# Side-chain substitutions in an antibody Fv against ribosomal protein bS16

The site on bacterial small ribosomal subunit protein bS16 poses a problem of mixed chemistry. It is largely helical, with nonpolar side chains lying among glutamates, lysines and exposed backbone. A binder that covers such a surface displaces water from both kinds of group and must compensate for any charge it buries.

Every effect on binding described here comes from a computed assessment of a modelled structure, and none has been measured.

Target sequence: MAVKMRLTRIGKKHAPFYRIVITDSRNARDGKILENLGTYDALKSTLVQLHQERVEFWLGQGAVPTDSVKRIYAQHKKTAVAA

Starting Fv: VH: EVQLVESGGGLVQPGGSLRLSCAASGFTITNMQMNWVRQAPGKGLEWVGEIKNKKKGYTTHYAESVKGRFTISRDDSKNSLYLQMNSLKTEDTAVYYCARAMYTLSSDGVVVVGFDPWGQGTTVTVSS VL: DIVMTQTPLSLSVTPGQPASISCKSSQSLVRSDGYNALNWVLQKPGQSPQRLIYEASTRASGVPDRFSGSGSGTDFTLKISRVEAEDVGVYYCMQNYNLYTFGQGTKLEIK

Backbone model:
């Protein structure tokens, strides 16, 4: 089972909001969304919401994060440490 | 509920052998690094060894104190982890825990950040 | 071959007072991604160990915010801002930079 952790756009064309989602796809990126893990505001480059327990759960199930998810999460960790 | 349950502990004489089992429920171990940790009576925690997943070749590593005597194996189809202990010494007397590696994201990808969950432990006593 | 040294080994604290535990490693625990491979683990009386803190300062899920971790490189500290009765147990630091090594443990008691 190919389980991916990726972004999906939820904002309007001038409001770039994304959800971090788990998808179950034997096909590329159009797989079924299993869970919403959080919300990313691309204009502010910030994670507005993050369900850290669910992220860690899905990593434990072997979910493969995309490069975009990795970068966004790392950026979030830097902000959290500074605060 | 994510759980690990150890079994197979008991009393054994020095030089003897014992095989411990660890059954996982609430998650599948297939993609996970798994570990054994022990705690001698009245003492602190001591890591015993690890076994990586199939993608990483089921590679094992052991603490120096048990190398050559202990063997970690797994059966992903049974969702189970094992510890074969040979040439047991009185110093091997301990509660033995199995534990799952815990992961988080970093800029370098998926990294190990400790153990969760831990099992309840099974007691091994090596005594004449 | 990384050695982890905790101080103190025993701590007796009045409820509501702060507590601080030091952990020193024999070598740097900084990973290539800049984070520290240092964890804190609590073993309450009669229980299995449980996670408290990972990457030196990140609280595990469900851990109260009175627990905080700090430090980098070789020197690390666990602080409890106000000790409560439920905090009794043995606290271990653990490195996961190269395989895994625990400190000796610090027993926290209420006086």
């Amino acid at each position: 089972m190919a389980v991916k952790m990726r972004l999906t756009r939820i904002g309007k064309k001038h409001a770039p909001f994304y959800r971090i989602v788990i998808t179950d796809s034997r096909n590329a990126r159009d797989g079924k969304i299993l869970e919403n893990l959080g919300t990313y505001d691309a204009l502010k480059s910030t994670l507005v919401q993050l369900h850290q327990e669910r992220v860690e759960f899905w990593l434990g199930q072997g979910a493969v994060p995309t490069d975009s998810v990795k970068r966004i999460y790392a950026q979030h960790k830097k902000t959290a440490v500074a605060a | 509920e994510v759980q690990l349950v150890e079994s197979g502990g008991g009393l054994v004489q020095p030089g003897g052998s014992l095989r411990l089992s660890c059954a996982a429920s609430g998650f599948t171990i297939t993609n996970m690094q798994m570990n054994w940790v022990r705690q001698a009576p009245g003492k602190g925690l001591e890591w015993v060894g690890e076994i990586k997943n199939k993608k990483k070749g089921y590679t094992t590593h052991y603490a120096e104190s048990v190398k050559g005597r202990f063997t970690i194996s797994r059966d992903d189809s049974k969702n189970s982890l094992y510890l074969q202990m040979n040439s047991l010494k009185t110093e091997d007397t301990a509660v033995y825990y199995c534990a799952r590696a815990m992961y988080t994201l970093s800029s370098d990808g998926v990294v190990v950040v400790g153990f969760d969950p831990w099992g309840q432990g099974t007691t091994v006593t090596v005594s004449s | 071959d990384i050695v982890m040294t905790q101080t103190p080994l025993s701590l007796s604290v009045t409820p509501g007072q702060p507590a601080s535990i030091s952990c020193k490693s024999s070598q740097s625990l900084v990973r290539s991604d800049g984070y520290n491979a240092l964890n804190w683990v609590l073993q309450k009386p009669g229980q299995s160990p449980q996670r408290l803190i990972y990457e030196a300062s990140t609280r595990a899920s469900g851990v109260p915010d009175r627990f905080s971790g700090s430090g980098s490189g070789t020197d690390f500290t666990l602080k409890i801002s106000r000790v409560e009765a439920e905090d009794v147990g043995v606290y271990y630091c653990m490195q996961n930079y190269n395989l895994y090594t625990f400190g000796q443990g610090t027993k926290l008691e209420i006086k």

HC and LC denote the binder's heavy and light chains, each numbered sequentially. In the starting model, CDR-H3 lies against target Glu56, Leu59, Pro65 and Tyr73, and CDR-H1 meets target Gly60. The LC reaches target Gln52, Glu53, Glu56, Lys77 and Val81. Each round modifies the parent, the best design up to that point, and is compared with it.

## Round 1: HC L105G

HC L105G, in CDR-H3, is predicted to weaken binding greatly, and the parent is retained. The leucine rests against target Leu59, Pro65 and Tyr73, while its backbone hydrogen-bonds to target Lys77. The glycine variant cannot be placed reliably on the target, so its contacts are unknown. Removing the side chain probably leaves this nonpolar patch uncovered and may also loosen the loop.

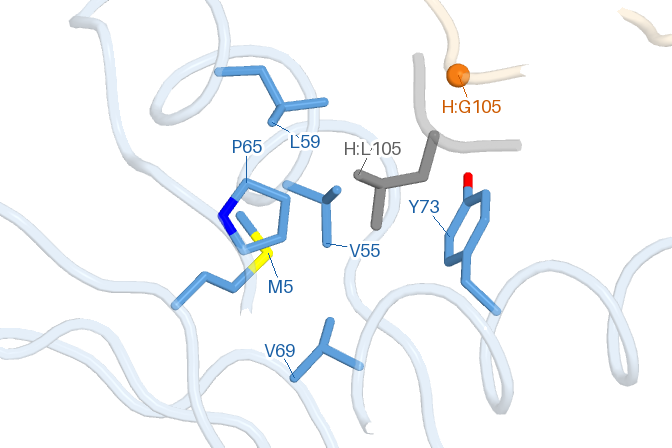
HC L105G is superimposed on the parent's pose near target Leu59, Pro65 and Tyr73, with the old side chain in gray, the new residue in orange and target residues in blue. Each close-up shows one of several predicted models, with close polar atoms joined by dashes; a bond that most other predictions lack is treated as absent in the text.

## Round 2: HC N31T and LC T58H

With HC N31T in CDR-H1 and LC T58H in CDR-L2, predicted binding is essentially unchanged. HC Asn31 only grazes target Gln61 and Gly62, whereas threonine sits against both and hydrogen-bonds to the backbone of target Gly60. LC residue 58 stays at the fringe of target Gln52. The added contacts bring no evident net benefit, and neither substitution is kept.

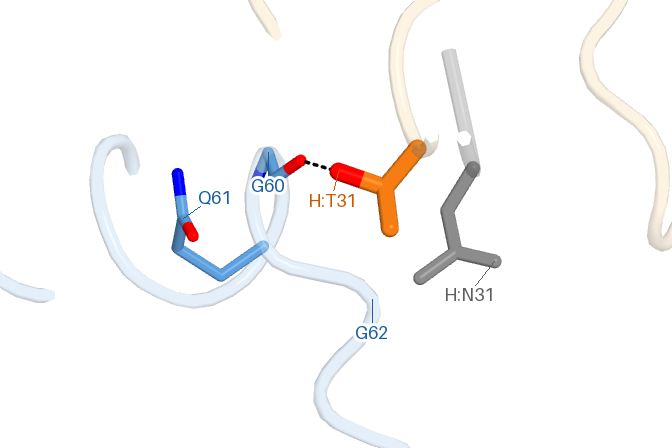
HC N31T is shown with target Gly60, Gln61 and Gly62.

## Round 3: HC L105I

The variant carrying HC L105I is predicted to bind much more tightly and becomes the parent. Isoleucine preserves the contacts with target Leu59, Pro65 and Tyr73 and the backbone hydrogen bond to target Lys77, and it also reaches target Met5 and Lys70. Because leucine and isoleucine are isomers, shape is the likely cause. Branching at the β-carbon may fit the patch more closely and restrict the loop's motion.

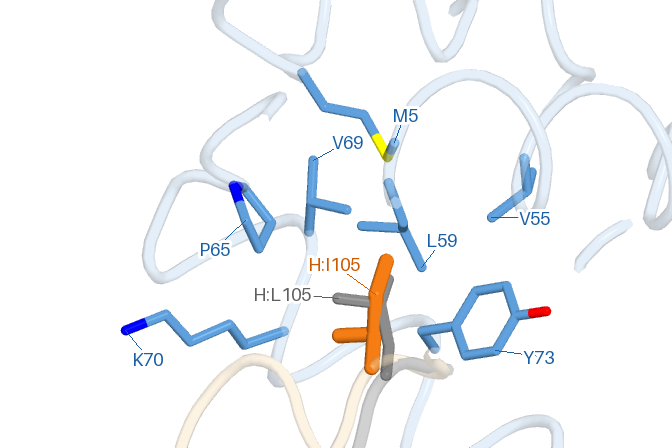
HC L105I appears among target Met5, Leu59, Pro65, Lys70 and Tyr73.

## Round 4: LC Y35F

LC Y35F, in CDR-L1, is predicted to strengthen binding and is carried forward. In the parent, the tyrosine lies against target Lys77 and hydrogen-bonds to the backbone of target Ala74. Phenylalanine gives up that bond and contacts both target Lys77 and Lys78, while LC Arg31 now sits near the like charge of target Lys77. These mixed changes do not clearly explain the gain, although the hydroxyl may cost more to desolvate than its bond returns.

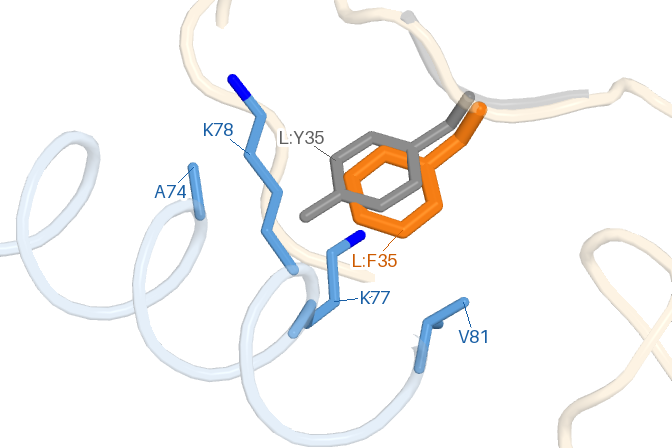
LC Y35F is drawn beside target Ala74, Lys77, Lys78 and Val81.

## Round 5: HC N31S and LC Y54Q

Combining HC N31S with the framework substitution LC Y54Q leaves the modelled interaction about as strong as before, so the parent stands. In this parent, HC Asn31 contacts target Gln61 and Gly62 and hydrogen-bonds to the Gln61 backbone, but serine hardly reaches either. LC Gln54 loses the tyrosine's hydrogen bonds to target Gln52 and Glu56. These bonds may contribute little overall because water can replace them.

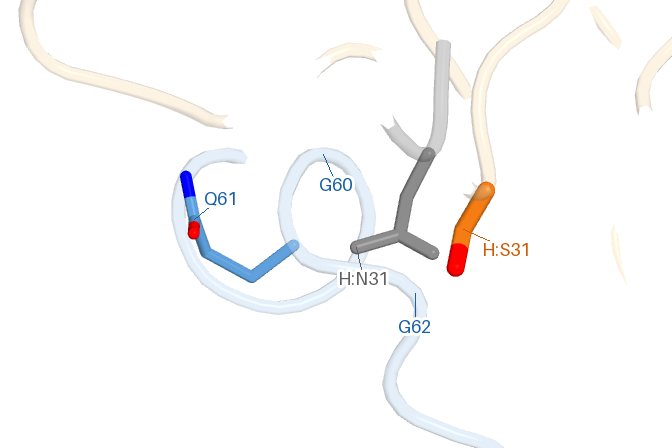
HC N31S is shown beside target Gly60, Gln61 and Gly62.

## Round 6: HC M32Y

HC M32Y, in CDR-H1, has no appreciable effect on predicted binding and is not adopted in this round. Methionine and tyrosine both cover target Gly60. Glycine presents only backbone, which a flexible chain and a flat ring appear to cover about equally well.

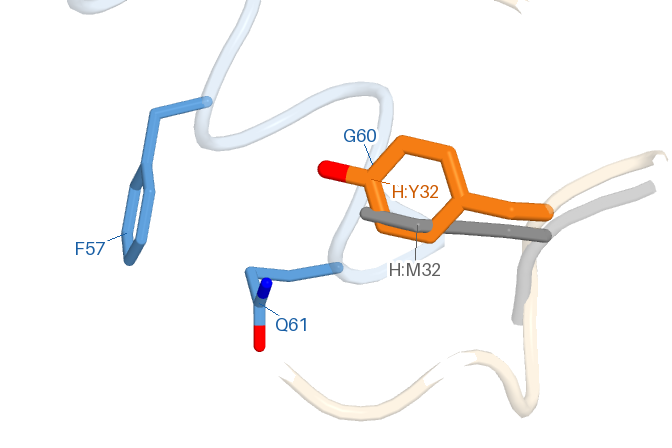
HC M32Y appears with target Phe57, Gly60 and Gln61.

## Round 7: LC F35Q

Predicted binding holds roughly steady with LC F35Q, and the parent keeps its phenylalanine. Glutamine still lies against target Lys77 but loses target Lys78, and the contact between LC Ser61 and target Glu53 also lapses. An aromatic ring thus seems dispensable here. The gain in round 4 may owe more to removing tyrosine than to touching target Lys78.

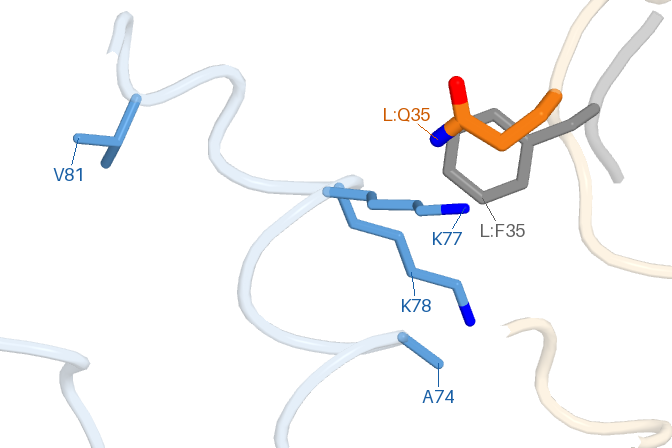
LC F35Q is drawn with target Ala74, Lys77, Lys78 and Val81.

## Round 8: HC N31Y

The HC N31Y variant is predicted to bind about as tightly as the parent and is set aside. Tyrosine maintains contact with target Gln61 and Gly62 but lacks the asparagine's hydrogen bond to the Gln61 backbone. Together with the threonine and serine variants, this suggests that the target loop tolerates neighbours of quite different sizes.

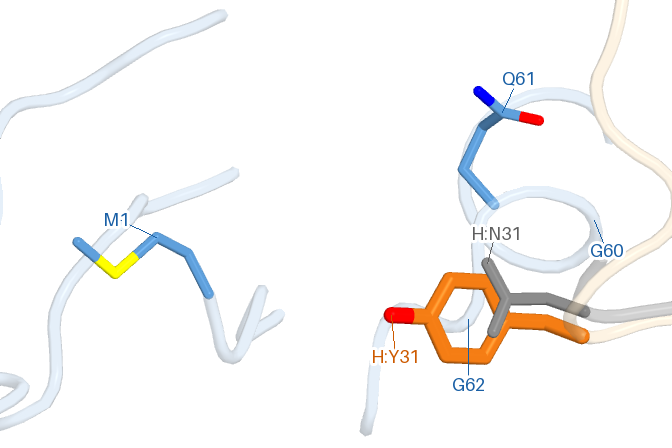
HC N31Y is shown with target Met1, Gly60, Gln61 and Gly62.

## Round 9: HC M32Y and HC S107I

Together, HC M32Y and the CDR-H3 substitution HC S107I are predicted to boost binding, and both enter the parent. HC Tyr32 covers target Gly60, as methionine does. HC Ser107 only skims target Lys70 and Ala74, whereas isoleucine settles against target Lys70 and Arg71, plausibly along the hydrocarbon stems beneath their charges. Since HC M32Y alone is neutral in the same parent, HC S107I probably supplies the gain, although the two could cooperate.

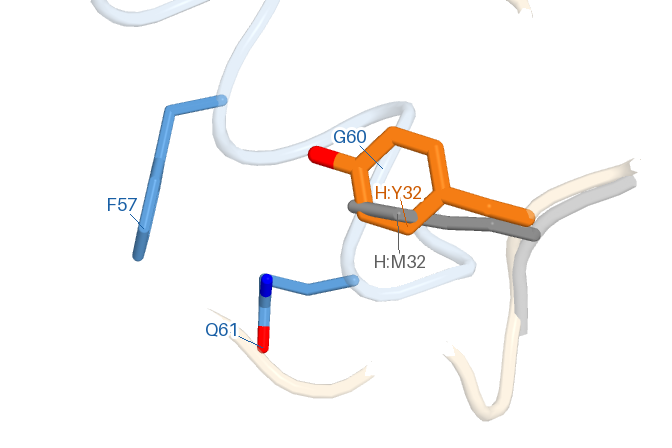
HC M32Y is drawn beside target Phe57, Gly60 and Gln61.

## Round 10: HC Y103N

The modelled interaction gets weaker with HC Y103N, in CDR-H3, so tyrosine stays. Both residues contact target Leu59. Nearby, HC Asn31 gains a hydrogen bond to the backbone of target Gly60 and loses its packing against target Gln61. The small, polar amide is presumably a poorer partner for leucine than a broad aromatic ring.

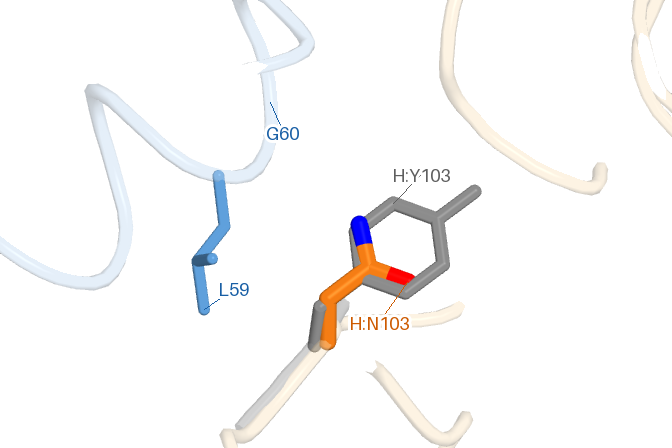
HC Y103N appears next to target Leu59 and Gly60.

## Round 11: LC S57D

LC S57D, in CDR-L2, leaves predicted binding much as it is and is not kept. Serine makes only marginal contact with target Val81, and aspartate lies against it more fully. A carboxylate has little to offer a nonpolar side chain, which may be why the closer approach brings no benefit.

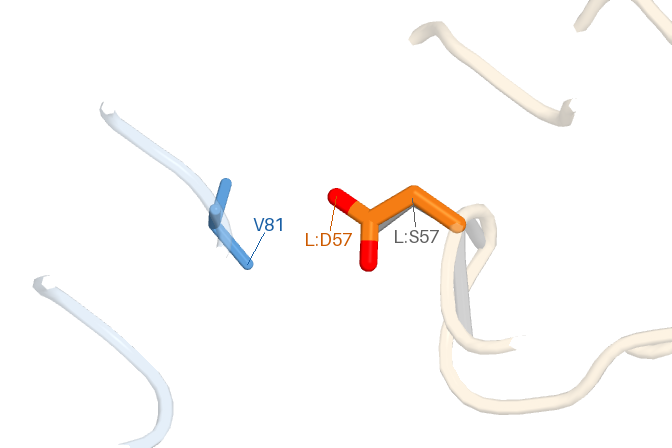
LC S57D is shown with target Val81.

## Round 12: HC S106F

HC S106F, in CDR-H3, is predicted to diminish binding sharply, and the parent is retained. Serine lightly touches target Lys70 and Lys77, and phenylalanine only brushes Lys70. The larger changes fall on its neighbours: HC Ile105 loses target Met5, and HC Ile107 loses target Lys70 and Arg71. The bulky ring probably distorts the loop that positions both isoleucines.

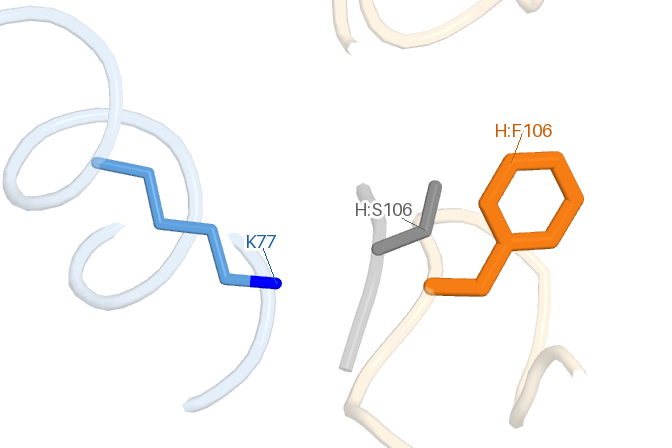
HC S106F is drawn with target Lys77.

## Round 13: LC E55D

Predicted binding is reduced by LC E55D, in CDR-L2, so glutamate remains. Either acid forms a salt bridge with target Lys77, but with aspartate the adjacent LC Tyr54 loses its hydrogen bond to target Glu56. That loss is tolerated in round 5 and is unlikely to be the whole explanation. The shorter side chain may hold the salt bridge only with poorer geometry or a local shift.

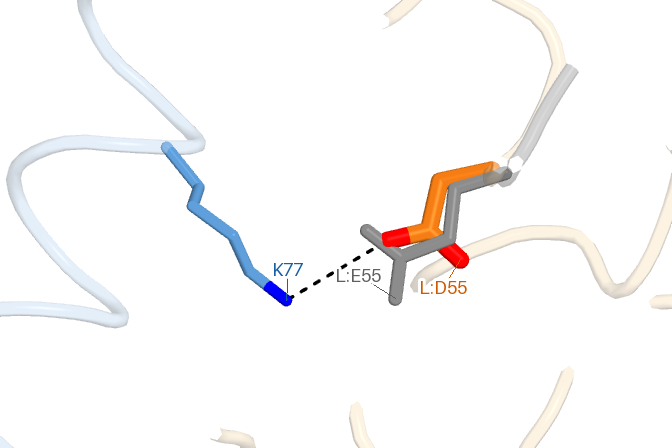
LC E55D appears beside target Lys77.

## Round 14: HC I107W and LC S61H

A variant with HC I107W and the CDR-L2 substitution LC S61H is predicted to bind more weakly, and neither is adopted. Tryptophan forfeits the isoleucine's packing against target Lys70 and Arg71, making only glancing contact with target Lys70 and Ala74. LC residue 61 meets target Glu53 as either serine or histidine. The lost packing is a plausible cause, but the two substitutions are not tested separately.

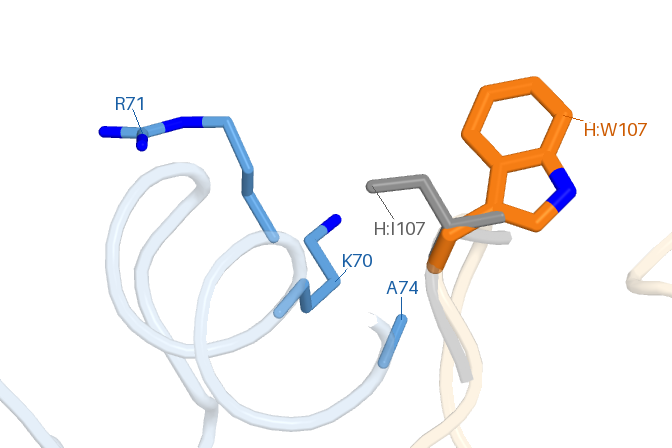
HC I107W is shown with target Lys70, Arg71 and Ala74.

## Round 15: HC T104W and LC S57F

HC T104W in CDR-H3, paired with LC S57F, is predicted to weaken binding severely, and the parent stands. In the parent, HC Thr104 lies just within reach of target Leu59, Tyr73 and Lys77, as LC Ser57 does of target Val81. The variant yields no dependable model of the complex. One or both rings may be too large for the available space, but the effect cannot be assigned to either.

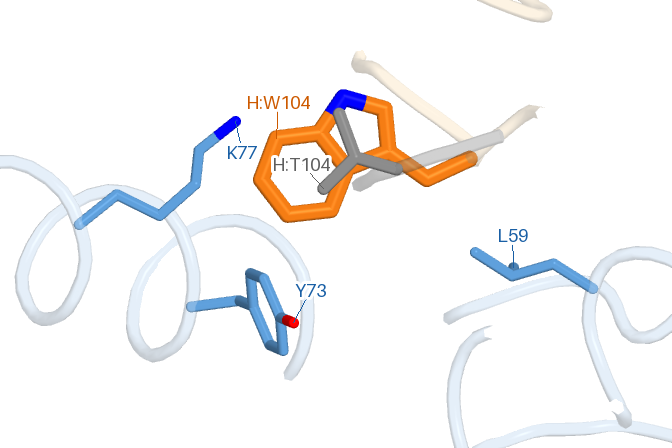
HC T104W is superimposed on the parent's pose near target Leu59, Tyr73 and Lys77.

## The design with HC M32Y, HC L105I, HC S107I and LC Y35F

The parent established in round 9 ranks highest in the series. It is predicted to bind far more tightly than the starting Fv, and its interface is modelled with confidence.

Final Fv: VH: EVQLVESGGGLVQPGGSLRLSCAASGFTITNYQMNWVRQAPGKGLEWVGEIKNKKKGYTTHYAESVKGRFTISRDDSKNSLYLQMNSLKTEDTAVYYCARAMYTISIDGVVVVGFDPWGQGTTVTVSS VL: DIVMTQTPLSLSVTPGQPASISCKSSQSLVRSDGFNALNWVLQKPGQSPQRLIYEASTRASGVPDRFSGSGSGTDFTLKISRVEAEDVGVYYCMQNYNLYTFGQGTKLEIK

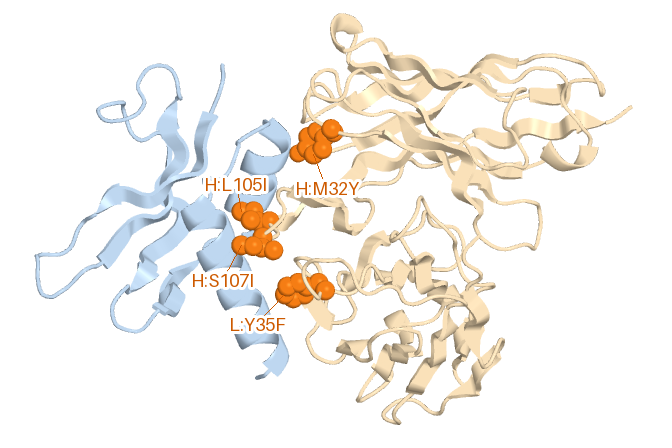
The whole complex is shown with the target in pale blue, the binder in pale orange and the side chains that differ from the start as orange spheres.

## What bS16 asks of a binder

The predictions favor an interface built on closely fitted nonpolar side chains in CDR-H3. Isoleucine is preferred at HC 105, against target Met5, Leu59, Pro65, Lys70 and Tyr73, and probably at HC 107, along target Lys70 and Arg71. Between them, the small serine at HC 106 does much better than phenylalanine, while an aromatic ring at HC 103 suits target Leu59.

Around target Lys77, the models prefer the longer acid, glutamate, at LC 55. At LC 35 they favor phenylalanine over tyrosine, with glutamine doing about as well as phenylalanine. HC 31 and HC 32 accept the alternatives tried, and hydrogen bonds gained or lost at HC 31 and LC 54 are a poor guide to predicted binding.

The predictions argue against removing the side chain at HC 105, placing a small polar residue at HC 103 or shortening the acid at LC 55. They also counsel caution with large rings at HC 104, 106 and 107, although only at HC 106 is that effect seen in isolation.